A binder for the DUF1289 domain-containing protein from Burkholderiales faces a mixed surface. Helical turns and loops place leucine, isoleucine, alanine and cysteine close to arginine and aspartate, so the binder must cover nonpolar groups without leaving charged ones buried and unpaired.

Target sequence: MSDWGALVLQRLQGEIAALAPGEPVPTPCNSVCRIDPATGWCEGCLRTLDEIAAWRSLDGEARLAVWRELGGRAERPAGGGGPA

The starting design, a 94-residue minibinder: SYKNLVRRMRREFKRIIKHFPKGSKLQRRVTKKFDKFMNKMSGSASEDAKKLQKLINEMKKMHAAVADKPDDRDDVLAIILLFQLNLPKIKKFQ

This is the structural model for those sequences.
């Protein structure tokens, strides 16, 4: 797990988990402007290019769904899914 | 071919820039910078890679300038990442 993946998990388990219903969902962006060509994920926030581009148009539930997906990415090797 | 790479990069840009609010100042500024780069492309992969790196650096400054506006920050970030994905593709033609 990279240092940036650990940061994503820390934010997911703290800041994001503590959001009240209807509270604005913060962007995962941490200003790391590099993409890993092997995974297609931003090295800092673990989003794909398309997820970053669409962020403005997502509602709160869709934004939370992205955050949950990032948690999975941070816990798993690049290019892989979970055991199932 | 290099011509196909350039054509695909233009299509990718058009797809990503549509996420910007239509007619916004930010959309116009980013589009202007991309169009200038495209007009200055020489067909030399070495020179074009240097020009794209310069464009990436300019976009990083823009990203920093909108750091307090999360939606604008993500919009500009997506553009930076698009250009970074294309930089090594251009370099393969050196």
């Amino acid at each position: 797990m990279s240092d940036w993946g650990a940061l994503v998990l820390q934010r997911l388990q703290g800041e994001i988990a503590a959001l009240a219903p209807g509270e604005p969902v913060p962007t995962p962006c941490n200003s790391v402007c590099r993409i890993d060509p092997a995974t297609g994920w931003c090295e800092g926030c673990l989003r794909t290019l398309d997820e970053i581009a669409a962020w403005r148009s997502l509602d709160g539930e869709a934004r939370l769904a992205v955050w949950r997906e990032l948690g999975g990415r941070a816990e798993r090797p690049a290019g892989g899914g979970g055991p199932a | 071919s290099y011509k196909n790479l350039v054509r695909r990069m233009r299509r990718e840009f058009k797809r990503i820039i549509k996420h910007f609010p239509k007619g916004s100042k930010l959309q116009r500024r980013v589009t202007k910078k991309f169009d200038k780069f495209m007009n200055k492309m020489s067909g030399s992969a070495s020179e074009d890679a240097k020009k794209l790196q310069k464009l990436i650096n300019e976009m990083k400054k823009m990203h920093a300038a909108v750091a307090d506006k999360p939606d604008d920050r993500d919009d500009v970030l997506a553009i930076i990442l698009l250009f970074q994905l294309n930089l090594p593709k251009i370099k393969k033609f050196q």

Every structure and every effect on binding described here comes from computation, not experiment. The binder meets the target mainly through its first and fourth helices. Each mutant carries substitutions in the binder and is compared with the running best, initially the starting design.

Does predicted binding rise after Leu85→Phe, where the leucine in helix 4 rests against target Ile35? No, it falls. Phenylalanine touches the same isoleucine and gains no other partner. The contacts do not explain the loss, though a rigid ring may fit less well than a branched aliphatic chain.

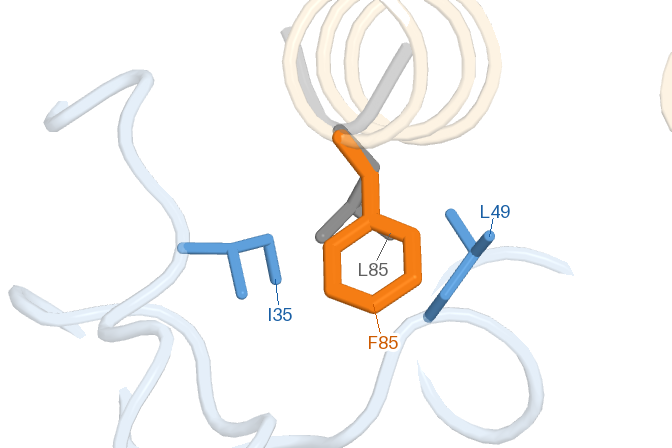
Leu85→Phe near target Ile35 and Leu49, with the old side chain gray, the new one orange and target residues blue. Throughout, dashed lines are the polar contacts of just the one model drawn; the text counts only contacts that most of the models share.

In helix 1, His19 lies against target Ala53 and Ala54 and hydrogen-bonds to the Ala53 backbone. What is the effect of His19→Asn? It is neutral: predicted binding is about the same. Asparagine keeps only the packing on Ala53, suggesting that the histidine's hydrogen bond contributes little.

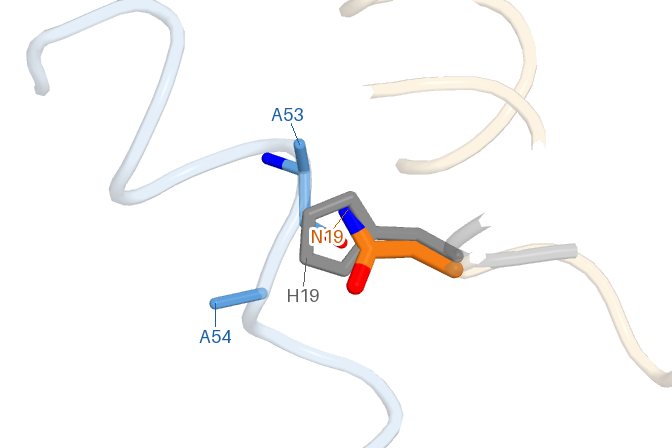
His19→Asn beside target Ala53 and Ala54.

In helix 4, Leu77 touches target Cys33 and Ile52, while Ala78 touches target Ile52 and Ala53. Does the mutant with Leu77→Ile and Ala78→Val enhance binding? No, it reduces predicted binding. Ile77 loses Ile52, and although Val78 and binder Leu81 reach target Leu49, binder Asp74 loses its hydrogen bond, its salt bridge and some packing. The two β-branched residues may shift the helix, but neither can be blamed alone.

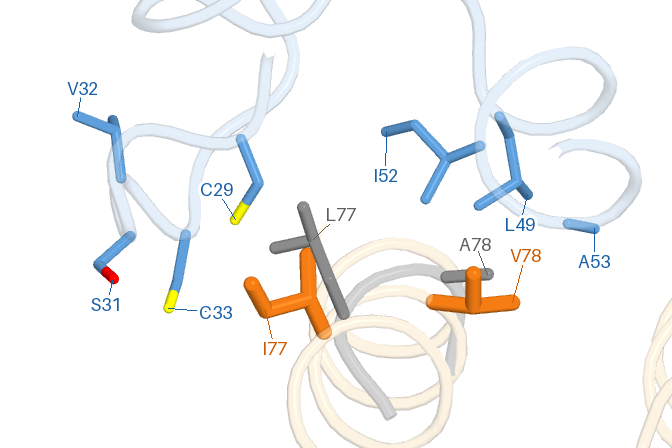
Leu77→Ile and Ala78→Val near target Cys33, Leu49, Ile52 and Ala53.

How does His19→Tyr rate, replacing the histidine that sits on target Ala53 and Ala54? Neutral, most likely, by the prediction. Tyrosine covers both alanines and trades the backbone hydrogen bond for one to target Asp50, while binder Ile16 loses target Leu49. This position seems to tolerate quite different sizes.

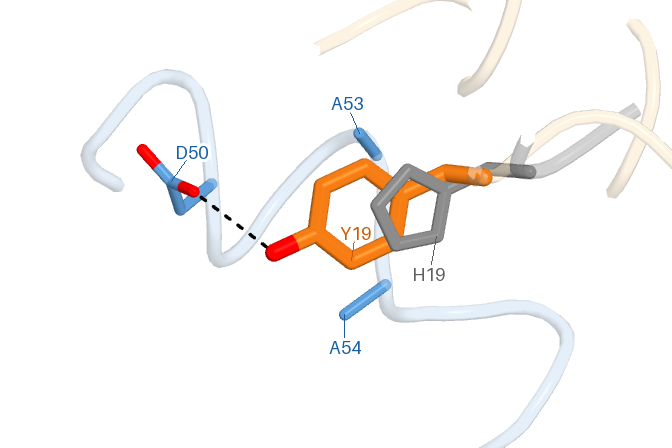
His19→Tyr with target Asp50, Ala53 and Ala54.

Asp74, early in helix 4, hydrogen-bonds to target Thr27, forms a salt bridge with target Arg47, and touches target Ile52 and Trp55. Which way does binding move with Asp74→Val? Downward: predicted binding deteriorates. Valine keeps only Ile52, and binder residues 73, 77 and 78 also lose packing. The carboxylate probably holds this end of the helix in place through polar bonds that valine cannot make.

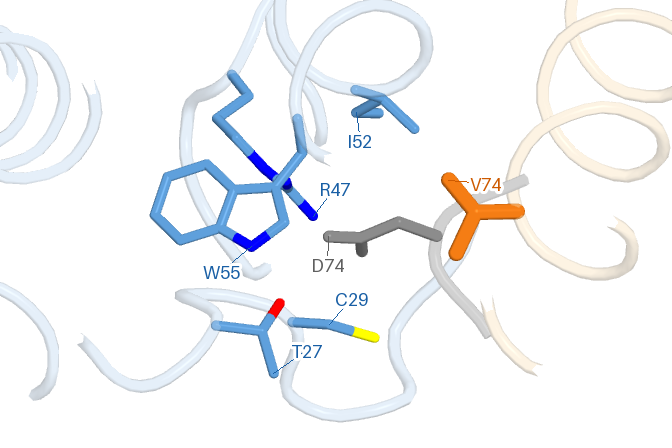
Asp74→Val among target Thr27, Arg47, Ile52 and Trp55.

Its neighbour Asp75 forms a salt bridge with target Arg56. Does binding rise after Asp75→Ser? No, it stays flat in the model. Serine hydrogen-bonds to the same arginine and the backbone of binder Asp71 does too, while binder Gln84 loses its bond to target Cys33. A neutral polar group appears sufficient here.

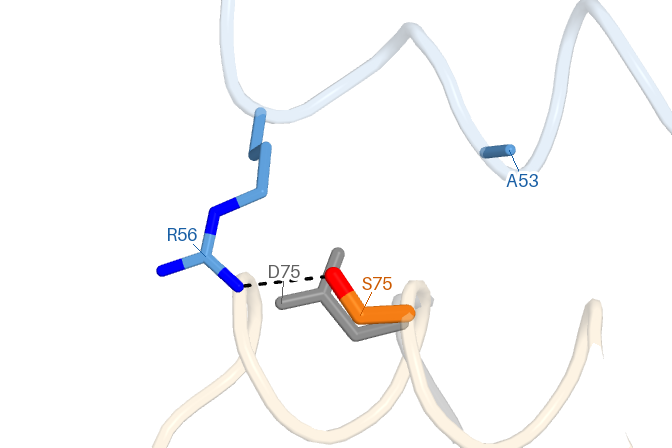
Asp75→Ser near target Ala53 and Arg56.

What is the effect of Asp72→Phe, which removes helix 4's other salt bridge to target Arg56? Predicted binding is essentially unaltered. The ring lies against the arginine instead. Aromatic rings often associate with arginine, and this contact may make up for the lost ion pair.

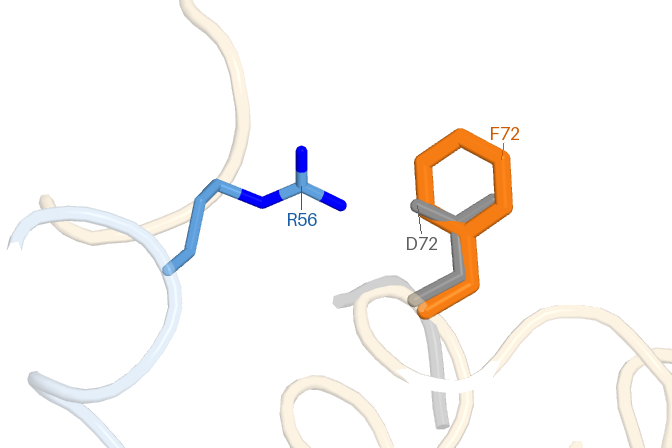
Asp72→Phe beside target Arg56.

Asp75 pairs with target Arg56, and Ala78 faces target Ile52 and Ala53. Does combining Asp75→Gln with Ala78→Glu enhance binding? No, predicted binding drops sharply, and the model finds no reliable arrangement of the complex. Pressing a carboxylate against nonpolar residues is a plausible cause, although the two substitutions are not separated.

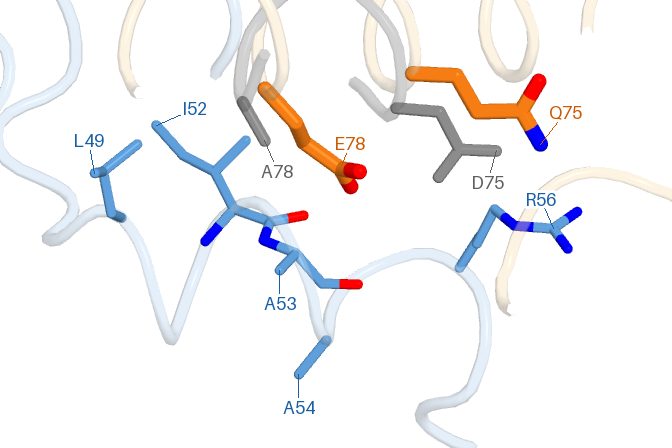
Asp75→Gln and Ala78→Glu near target Leu49, Ile52, Ala53 and Arg56.

How does Asp75→Ser with Leu85→Ile rate, altering the salt bridge to target Arg56 and the leucine on target Ile35? The pair is predicted to be neutral. Serine again hydrogen-bonds to Arg56, and isoleucine keeps the Ile35 contact. Since the serine alone changes little, position 85 seems to accept isoleucine more readily than phenylalanine.

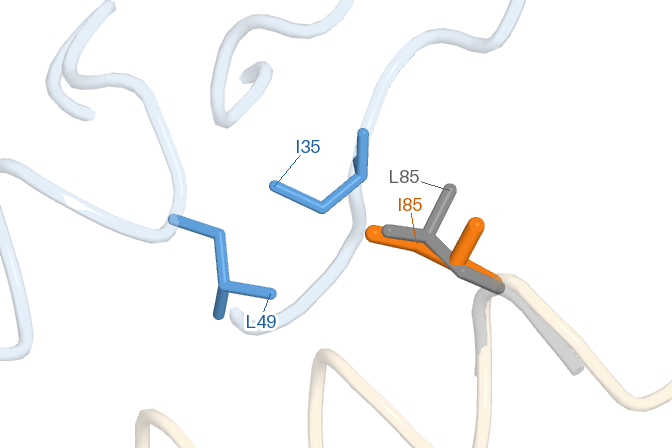
Leu85→Ile near target Ile35 and Leu49.

Which way does binding move with Asp75→Asn, which takes the charge off this partner of target Arg56 but keeps its shape? The prediction shows no clear movement. Asparagine hydrogen-bonds to Arg56 and to the target Ala53 backbone. As with serine, hydrogen bonding seems able to replace the salt bridge.

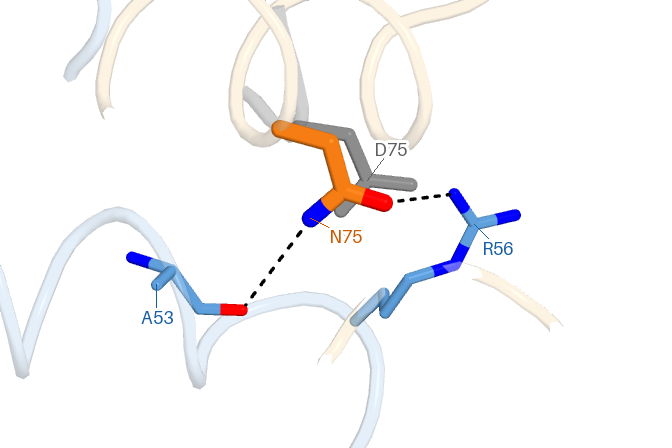
Asp75→Asn with target Ala53 and Arg56.

Asp71, in the loop before helix 4, touches target Arg56 and forms a salt bridge with target Arg63, while Arg73 rests on target Cys29. Does binding rise after Asp71→Gly with Arg73→Lys? Yes, predicted binding rises, and this mutant becomes the running best. Glycine only grazes Arg56, and lysine stays on Cys29. Binder Leu81 gains target Cys42, while binder Asp74 loses target Ile52. A more flexible loop may let the helix settle, but neither substitution can take the credit alone.

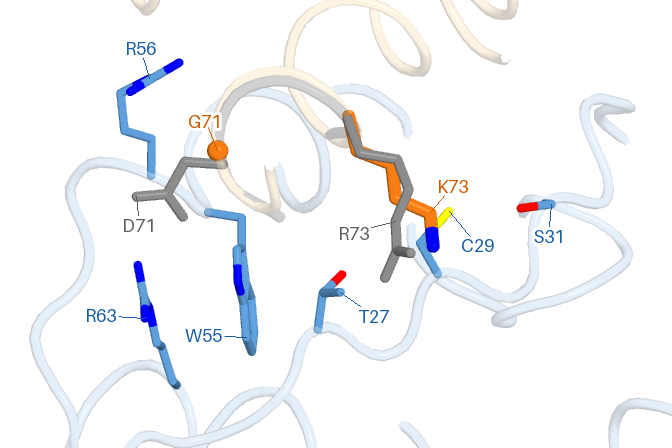
Asp71→Gly and Arg73→Lys near target Cys29, Arg56 and Arg63.

What is the effect of Lys73→Val, replacing the new lysine on target Cys29? It is strongly unfavourable in the prediction, which no longer places the binder with confidence. Arginine and lysine both offer long, flexible, positively charged chains. Valine may lack the reach, and it is also less suited to a helix.

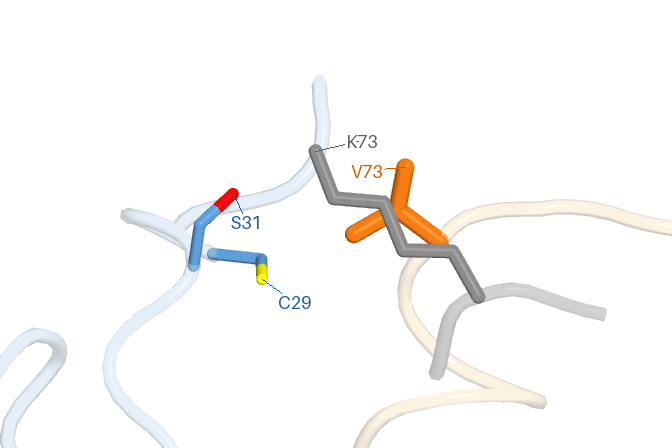
Lys73→Val beside target Cys29 and Ser31.

Arg15 in helix 1 forms a salt bridge with target Asp50, and Leu81 in helix 4 nestles among target Cys33, Arg34, Ile35 and Cys42. Does the mutant with Arg15→Tyr and Leu81→Lys enhance binding? No, predicted binding falls steeply, leaving no dependable complex. One substitution removes an ion pair and the other puts a charge on a largely nonpolar patch; either could be responsible.

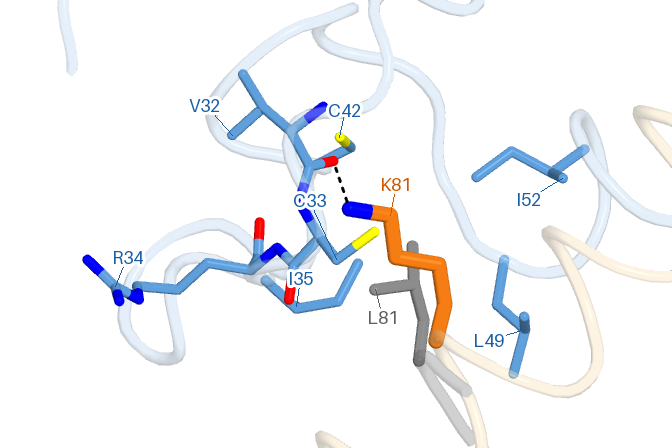
Leu81→Lys among target Cys33, Arg34, Ile35 and Cys42.

In the running best, Asp74 still bonds to target Thr27 and Arg47 and touches target Trp55. How does Asp74→Ile rate? Very harmful, most likely: the model cannot settle on a binding mode. Like valine, isoleucine offers nothing to the threonine's hydroxyl or the arginine's charge, which probably accounts for the loss.

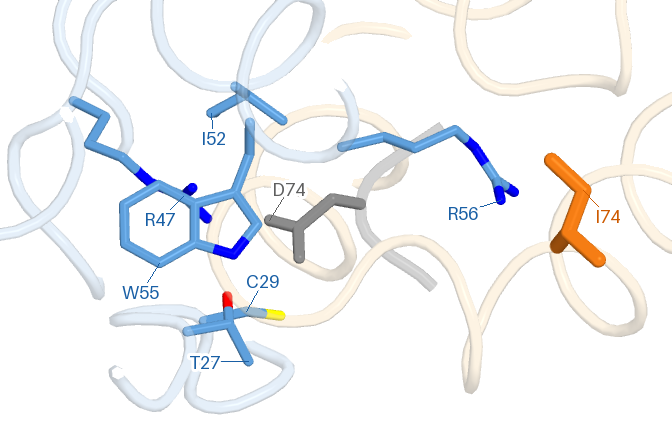
Asp74→Ile, laid onto the earlier design's pose, near target Thr27, Arg47 and Trp55.

Which way does binding move with Asp74→Leu, replacing the same partner of target Thr27, Arg47 and Trp55? Predicted binding goes far downward, with no trustworthy placement. Leucine suits helices and is not β-branched, so the shared problem appears to be loss of the polar, charged group.

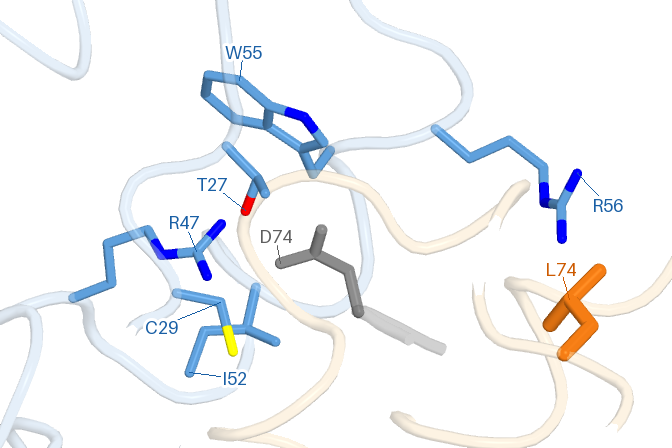
Asp74→Leu, laid onto the earlier design's pose, near target Thr27, Arg47 and Trp55.

Does binding rise after Ala78→Val alone, where the alanine's methyl meets target Ile52 and Ala53? No, it falls a long way in the prediction, and the binder's position becomes uncertain. Two extra methyl groups probably crowd a close approach between helices. That fits the earlier double mutant containing this valine, although its loss was smaller.

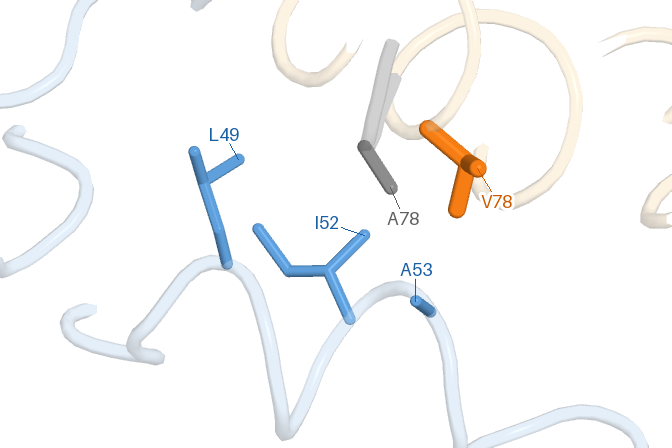
Ala78→Val facing target Leu49, Ile52 and Ala53.

What is the effect of Ala78→Ile, at that same contact with target Ile52 and Ala53? Predicted binding suffers badly, and no convincing complex emerges. Every mutant with a larger residue here has fared worse, polar or not, which points to a lack of room.

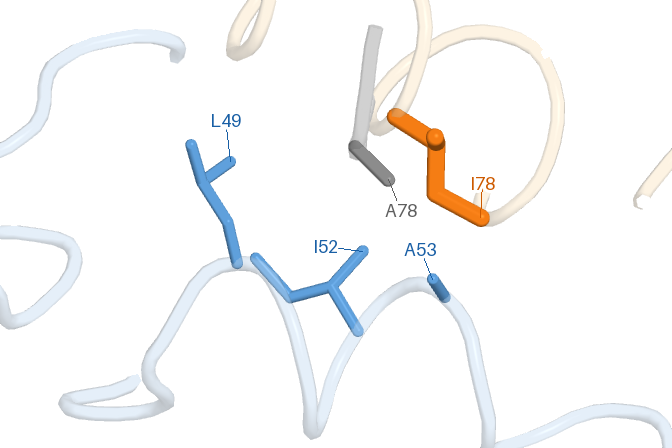
Ala78→Ile facing target Leu49, Ile52 and Ala53.

Pro88, farther along helix 4, makes no consistent contact with the target. Does the Pro88→Val mutant enhance binding? Yes, it enhances predicted binding and becomes the running best. Valine just brushes target Pro37, which seems too little to explain the gain. It also restores the backbone NH that proline lacks, and may therefore steady the helix.

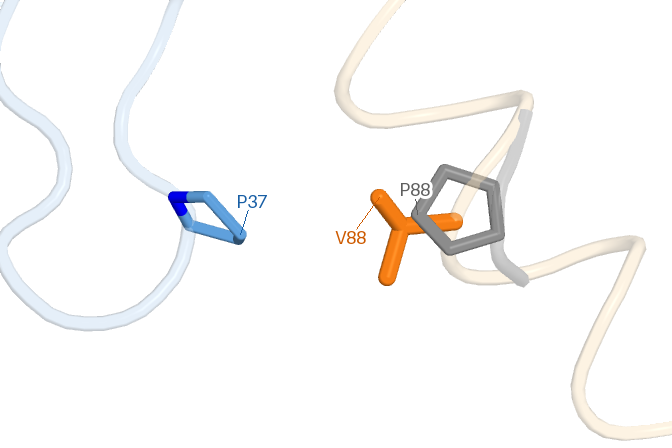
Pro88→Val near target Pro37.

Leu77 now lies against target Cys29, Cys33 and Ile52. How does Leu77→Gln rate? Beneficial, most likely: predicted binding improves, making this the running best. Glutamine keeps all three contacts and adds a hydrogen bond to target Arg47. Binder Lys73 gains a bond to the Cys29 backbone, while binder Ile80 and Leu81 lose contact with target Cys33 and Arg34, respectively. Glutamine probably suits this mixed spot because its methylenes can pack while its amide meets the arginine.

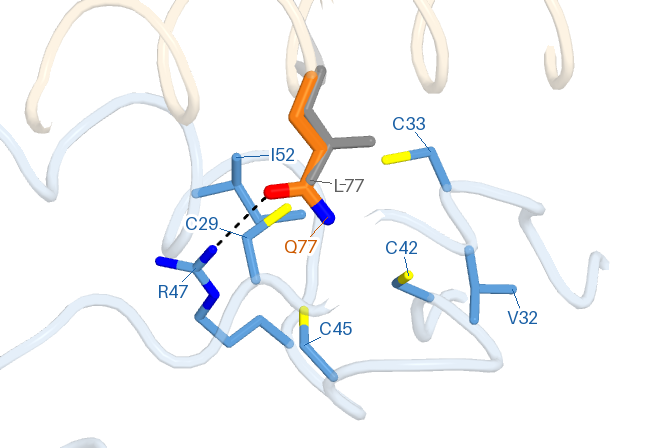
Leu77→Gln among target Cys29, Cys33, Arg47 and Ile52.

The best design overall carries Asp71→Gly, Arg73→Lys, Leu77→Gln and Pro88→Val. It is predicted to bind far better than the starting design, and its interface is modelled with confidence.

Final sequence: SYKNLVRRMRREFKRIIKHFPKGSKLQRRVTKKFDKFMNKMSGSASEDAKKLQKLINEMKKMHAAVADKPGDKDDVQAIILLFQLNLVKIKKFQ

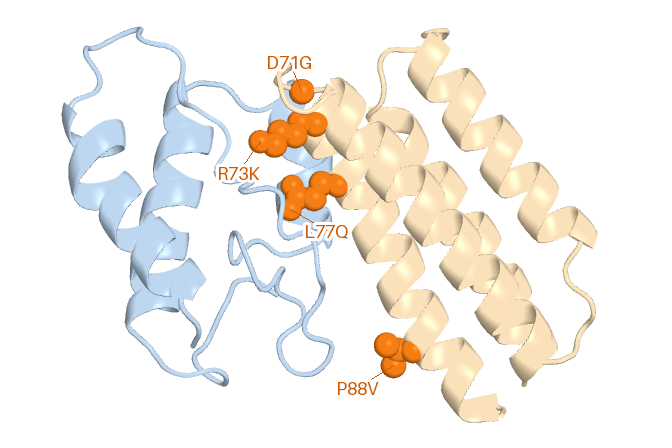
The whole final complex, with the target pale blue, the binder pale orange and side chains that differ from the start as orange spheres.

Against this target, the predictions favour a closely seated helix 4 with a polar anchor. Binder Asp74 pairs with target Thr27 and Arg47, and Gln77 adds a second bond to that arginine while still packing. Position 78 favours a side chain as small as alanine against target Ile52 and Ala53, and position 73 a long one, lysine or arginine, over target Cys29. Farther along, the models favour leucine or isoleucine at 85 against target Ile35, and valine over proline at 88. Binder Leu81 and Arg15 seem worth keeping, though they were only changed together.

There is more freedom at binder positions 19 and 72, and at 75, where a small polar group can serve target Arg56. Glycine at 71 is favoured in combination with Lys73. The predictions warn against aliphatic residues at 74, added bulk at 78, valine at 73 and phenylalanine at 85.